# Substitutions in a nanobody against a MerR family regulator

The target is a MerR family transcriptional regulator from Actinomycetes: MTTPRYVLARRPGMQLDDFAKRCALHPDMVRRLVALGLVACQQDARGDLRFEPSALLTVGRIQRLRTGLGLNYAAIGLVLDLLDHIEELESDSRRRRASRWTSTS

The starting nanobody is: QGQLVESGGGLVQPGGSLRLSCADAGSTFFRYNLAWYRQAPGKERELVARILPAGDTTYADFVKGRFTISRDNAKSTLYLQMNSLKPEDTAMYYCARKPAANENAPPYWGQGTRVTVSA

Predicted starting complex, target first:
Amino acid sequence: MTTPRYVLARRPGMQLDDFAKRCALHPDMVRRLVALGLVACQQDARGDLRFEPSALLTVGRIQRLRTGLGLNYAAIGLVLDLLDHIEELESDSRRRRASRWTSTS
Amino acid sequence: QGQLVESGGGLVQPGGSLRLSCADAGSTFFRYNLAWYRQAPGKERELVARILPAGDTTYADFVKGRFTISRDNAKSTLYLQMNSLKPEDTAMYYCARKPAANENAPPYWGQGTRVTVSA
């Protein structure tokens, strides 16, 4: 027994055409966002792209950065990297606070 | 800024195999074009293989099916499986990453791991 059932049996992820429709984007545009490293996806055994629901939120953020700030995709990539780094630092801060609360006198 | 750490190099006889690993401590591994390069003494650093975020791969002509590049985004690790090694494969091997969204960005390099193929 080596296959985690909950991952494989429940939600294989959205196929490209369905994901693109939900984003109101052409499938080629979604492929471009994946190729630019802006949107995560998985590749199934046949090579087809599969998207988790959280990727919809990422596309929404990309679209808001484009529309609201007029950023090109290279700049959007930088912003997403910085946001990931901020989350990493905030996660570290939460761990330090949890560790400190047990050191009262 | 994450650090790239290569491992798996060593001394091997011709025809042997090695598997190189490159671990990335950063959280944004999936966003990068990743590559293995090599540099033999007195030569320029040259591309061995490249893998894109979606998994598409490119190999240098001298590889001729002997090496396989792969990535495991969940483990933030890049691999190079090297089979049928030849003495001319002797070199320092470097992993590199580069933001896929910015082709003009300079690569970020690892420290390298040495591969020596000798009889």

The site spans the target's Gly37–Cys41 loop, the helix and strands beside it, and a helical stretch from Tyr73 to Asp84. Numbering is sequential along each chain, and CDR1–3 are the nanobody's binding loops. Every structure and binding outcome here is computed, not measured.

## Round 1: A100L

Problem: What does A100L do in CDR3?

Solution: Predicted binding is reduced. Binder Ala100 rests against target Leu36, and with leucine the nanobody cannot be placed reliably.

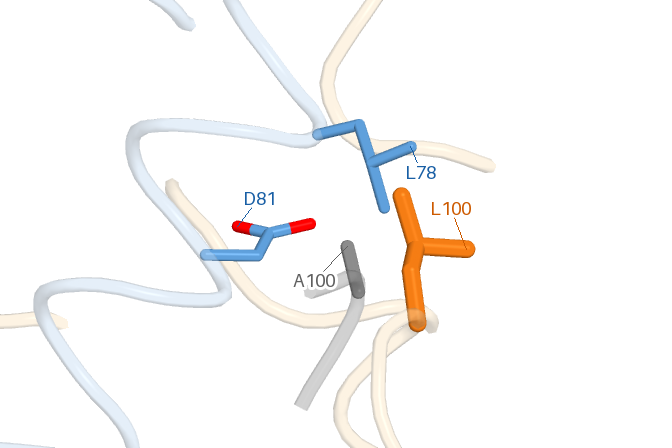
A100L near target Leu78 and Asp81, old binder overlaid on the new pose, with the old side chain gray, the new orange and target residues blue. Each close-up shows one of several predicted models, with close polar atoms joined by dashes; only those that persist from model to model count as bonds in the text.

## Round 2: Y32R

Problem: How does a positive charge in CDR1, Y32R, fare?

Solution: It is predicted to be strongly deleterious. Binder Tyr32 only grazes target Asp81, too little to explain why arginine leaves the pose uncertain.

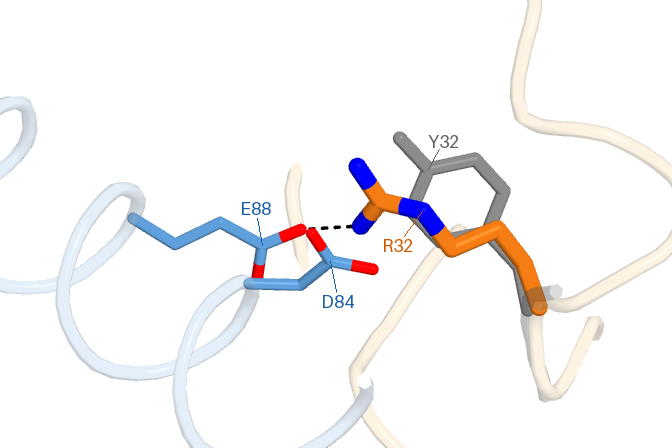
Y32R overlaid near target Asp84 and Glu88.

## Round 3: A100D

Problem: What if A100D puts an acid in CDR3?

Solution: Predicted binding is greatly reduced, with no dependable pose. A carboxylate is probably a poor neighbour for target Leu36.

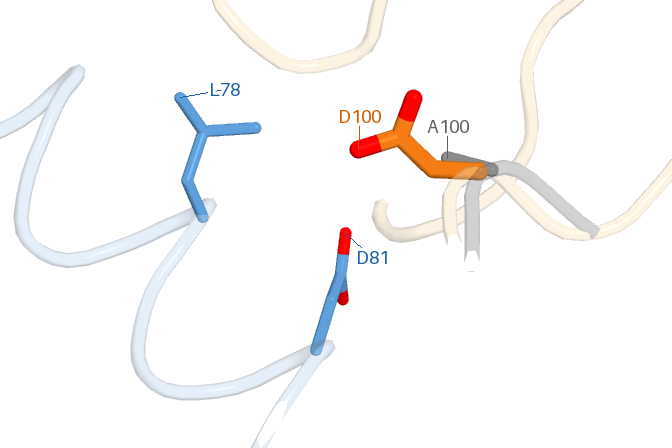
A100D overlaid near target Leu78 and Asp81.

## Round 4: A100W

Problem: What about an aromatic there, A100W?

Solution: This is predicted to be highly deleterious. The pose becomes doubtful, perhaps because tryptophan cannot fit where alanine meets target Leu36.

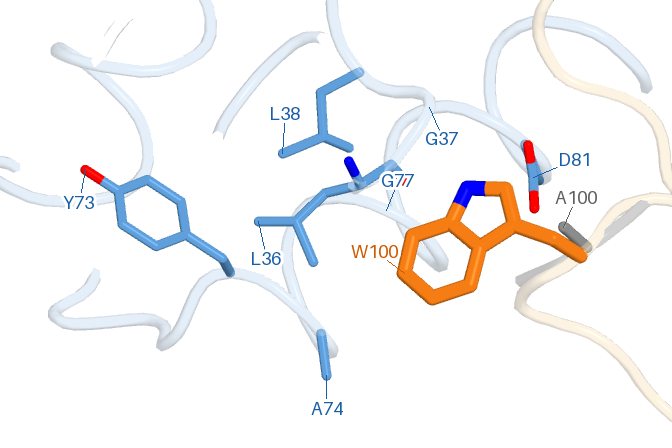
A100W overlaid near target Leu36, Leu38 and Tyr73.

## Round 5: F30Y

Problem: What follows when F30Y adds a hydroxyl in CDR1?

Solution: Predicted binding is reduced. Binder Phe30 lies against target Ala40, whereas tyrosine gives no trustworthy pose. Burying the hydroxyl may be costly.

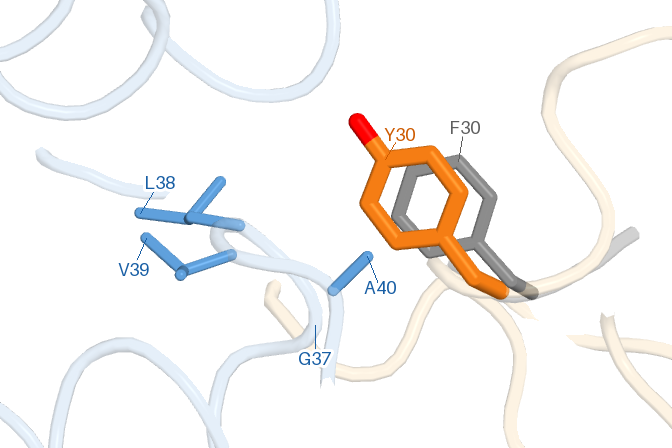
F30Y beside target Gly37 through Ala40.

## Round 6: S27Y+P53D

Problem: How does S27Y+P53D, spanning CDR1 and CDR2, fare?

Solution: The pair is predicted to be strongly deleterious. Beforehand, binder Ser27 skims target Asp84 and Glu88, and binder Pro53 sits against target Gly37. Afterwards the placement is unreliable, and neither substitution can be blamed alone.

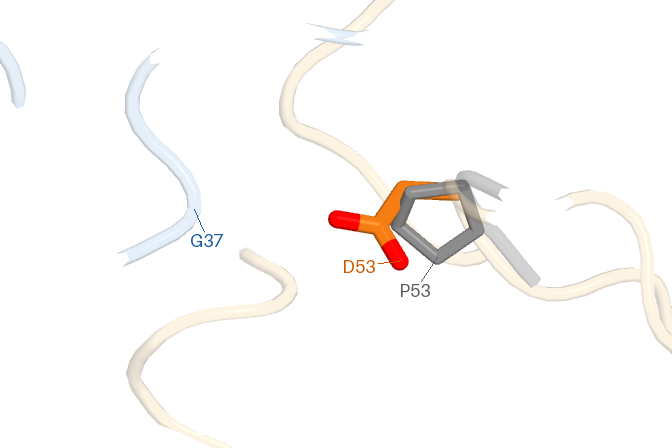
P53D overlaid near target Gly37.

## Round 7: P53F+N102F

Problem: What does P53F+N102F do in CDR2 and CDR3?

Solution: Predicted binding is sharply reduced. Binder Pro53 and Asn102 meet target Gly37 and Ala74, respectively. No convincing pose remains, and either new ring might crowd the interface.

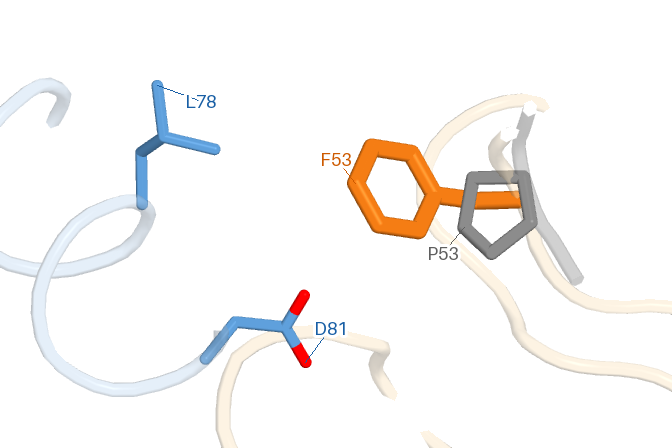
P53F overlaid near target Leu78 and Asp81.

## Round 8: A100P

Problem: What if A100P constrains CDR3?

Solution: It is predicted to be deleterious. The pose is uncertain, possibly because proline distorts the backbone beside target Leu36.

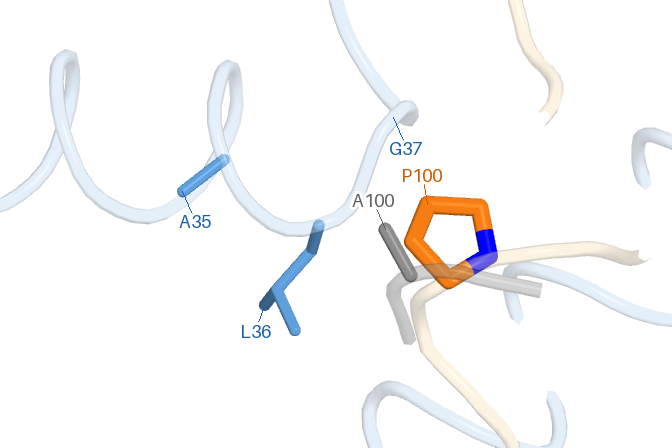
A100P beside target Ala35, Leu36 and Gly37.

## Round 9: G55F

Problem: What does G55F do in CDR2?

Solution: Predicted binding is improved, and G55F enters the working design. Binder Gly55 has no lasting contact, but phenylalanine lies against target Cys41, Gln42, Gln43 and Leu49, probably burying more surface. Binder Asn73 gains a hydrogen bond to the target Cys41 backbone, while binder Asn102 leaves target Ala74.

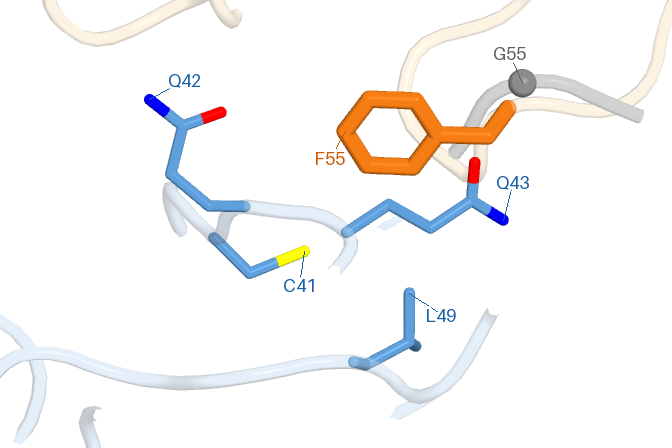
G55F with target Cys41, Gln42, Gln43 and Leu49.

## Round 10: P53H

Problem: How does P53H fare in CDR2?

Solution: It is predicted to be very deleterious. Histidine leaves no reliable pose, suggesting that compact proline fits target Gly37 better.

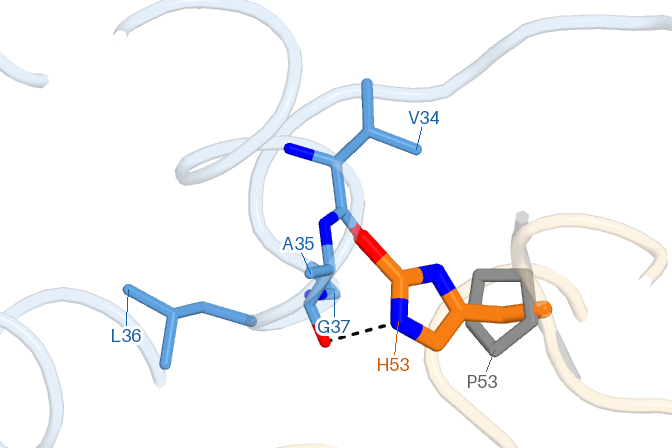
P53H beside target Val34 through Gly37.

## Round 11: R31N

Problem: What happens with R31N in CDR1?

Solution: Predicted binding is greatly reduced. Binder Arg31 hydrogen-bonds to the target Gly37 backbone, touches target Leu80 and forms a salt bridge with target Asp84. Shorter, uncharged asparagine keeps only the packing against Gly37. Binder Thr28 also loses contact with target Asp84.

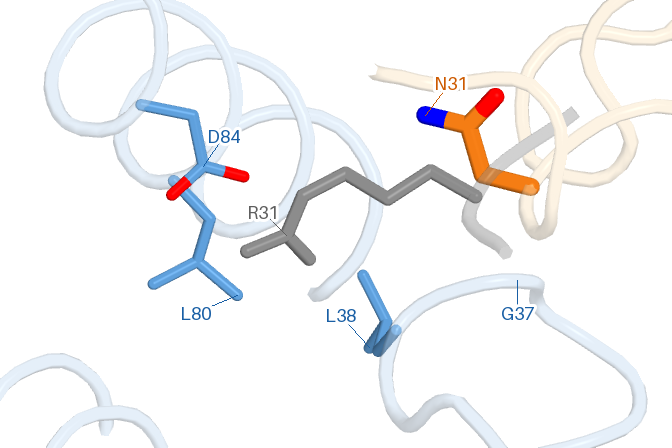
R31N with target Gly37, Leu80 and Asp84.

## Round 12: Y32E

Problem: What does an acid in CDR1, Y32E, do?

Solution: The substitution is predicted to be strongly deleterious. Neither side chain contacts the target steadily, though binder Thr28 parts from target Asp84. Since arginine also fares badly, tyrosine may support the loop's shape.

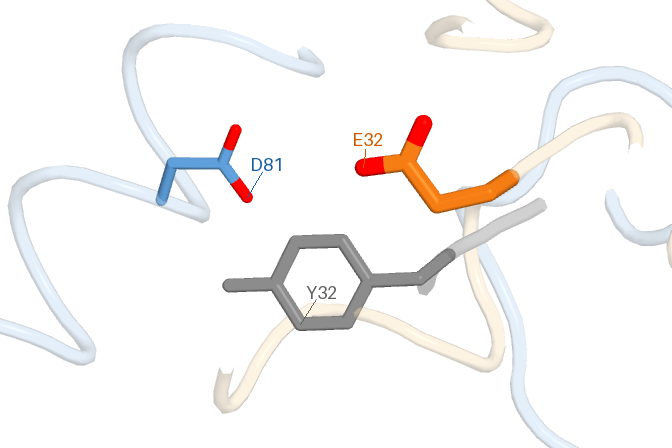
Y32E near target Asp81.

## Round 13: R31Y

Problem: How does R31Y fare in CDR1?

Solution: Predicted binding is much reduced, and the pose is doubtful. Like asparagine, tyrosine lacks the charge that pairs with target Asp84, a plausible shared cause.

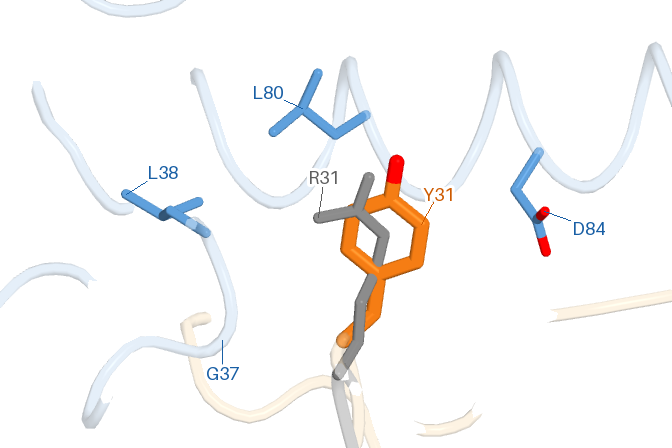
R31Y with target Gly37, Leu80 and Asp84.

## Round 14: F55I

Problem: What if F55I makes this CDR2 residue aliphatic?

Solution: It is predicted to be highly deleterious. Isoleucine keeps target Gln43 but loses Cys41, Gln42 and Leu49, and binder Asn73 loses its hydrogen bond. Binder Thr28 and Asn102 pick up target Asp81 and Ala74, respectively, apparently too little to replace the broad ring.

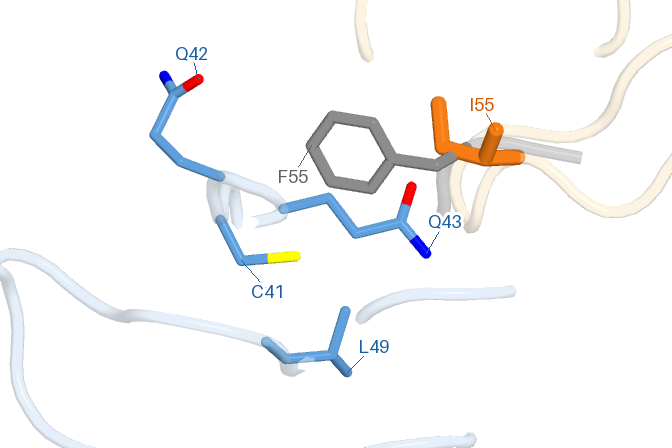
F55I with target Cys41, Gln42, Gln43 and Leu49.

## Round 15: R31S+F55R

Problem: What does R31S+F55R do across CDR1 and CDR2?

Solution: Predicted binding is severely reduced, with no credible pose. The side chains that engage target Asp84 and the Gln42–Gln43 strand are both replaced, so their effects cannot be separated.

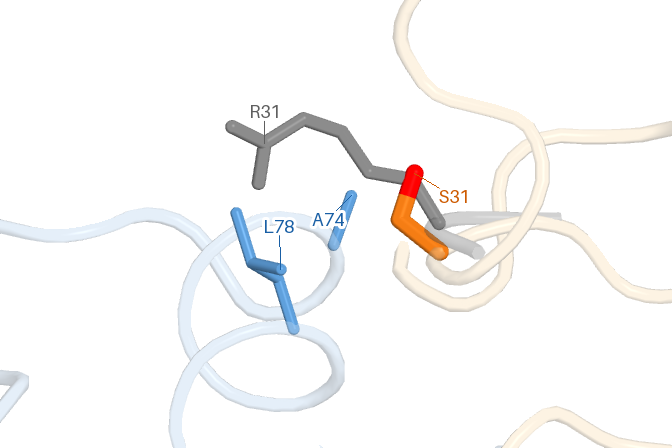
R31S overlaid near target Ala74 and Leu78.

## Round 16: A100I

Problem: How does A100I fare in CDR3?

Solution: Predicted binding is essentially unchanged, and the working design keeps alanine. Both residues touch target Leu36. The contacts do not explain the contrast with A100L, which is tested without binder Phe55.

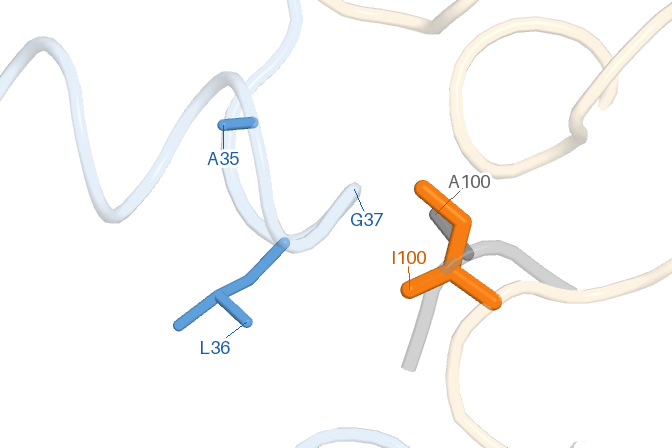
A100I beside target Ala35, Leu36 and Gly37.

## Round 17: T28K+A101V

Problem: What does T28K+A101V do across CDR1 and CDR3?

Solution: The pair is predicted to be beneficial and joins the working design. Where binder Thr28 rests against target Asp84, lysine forms a salt bridge and also touches target Asp81. Binder Ala101 only brushes target Leu36, Ala74 and Gly77, whereas valine nestles against the first two.

Binder Phe30 gains target Gly37, while binder Arg31 loses target Leu80 and its bridge to Asp84. Charge pairing, nonpolar packing or both could explain the gain.

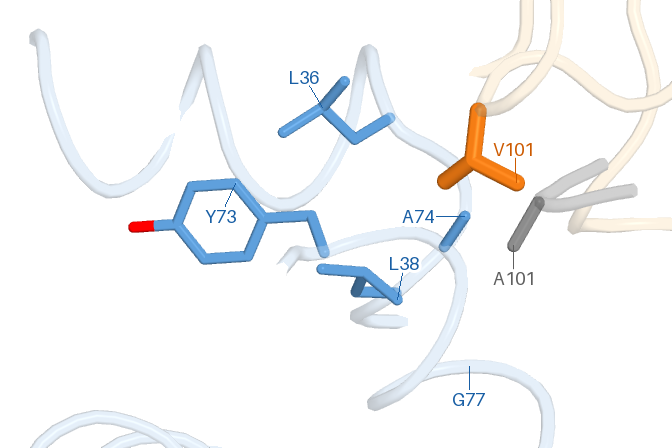
A101V with target Leu36, Leu38, Tyr73 and Ala74.

## Round 18: L52D

Problem: What if L52D puts an acid in CDR2?

Solution: Predicted binding is improved, and L52D is kept. Binder Leu52 has no persistent contact, and aspartate merely grazes target Ala35. Binder Ala54 gains target Val34 as binder Phe30 leaves target Gly37, so the benefit may come indirectly from a loop adjustment.

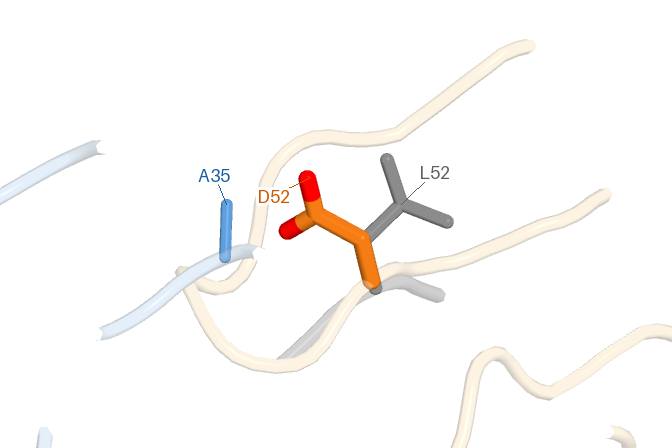
L52D near target Ala35.

## The resulting design: T28K+L52D+G55F+A101V

The best design has a confidently modelled interface and greatly improved predicted binding over the start: QGQLVESGGGLVQPGGSLRLSCADAGSKFFRYNLAWYRQAPGKERELVARIDPAFDTTYADFVKGRFTISRDNAKSTLYLQMNSLKPEDTAMYYCARKPAVNENAPPYWGQGTRVTVSA

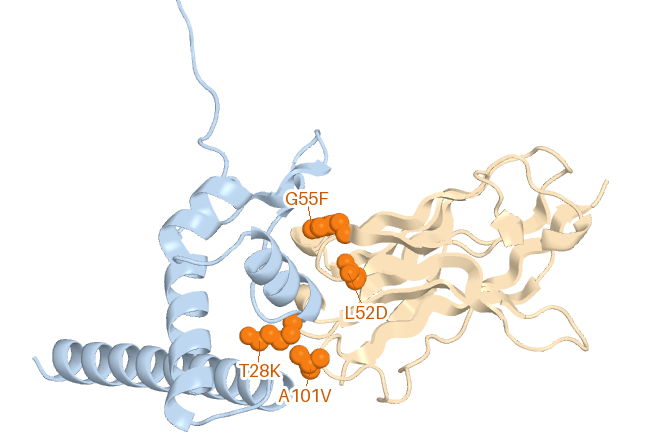
The whole complex, target pale blue and binder pale orange, with the side chains of T28K+L52D+G55F+A101V as orange spheres.

## What this target wants from a binder

The predictions favor long, positive CDR1 side chains facing the target's acidic helix. In the final model, binder Lys28 forms salt bridges with target Asp81 and Asp84. Binder Arg31 pairs with target Asp81 and hydrogen-bonds to the target Gly37 backbone.

Around target Val34–Leu38, they favor compact nonpolar residues: binder Pro53, Ala54, Ala100 and Val101, the last also reaching target Tyr73 and Ala74. The evidence for binder Lys28 and Val101 comes only as a pair. Aromatic rings suit the adjoining surface, with binder Phe30 on target Ala40 and binder Phe55 across target Gln42, Gln43 and Leu49. Binder Tyr32 and Asp52 are preferred despite little direct contact.

On the binder, the predictions argue against replacing Arg31, Pro53 or Phe55, adding a hydroxyl to Phe30, charging position 32, or putting aspartate, tryptophan, proline or leucine at position 100.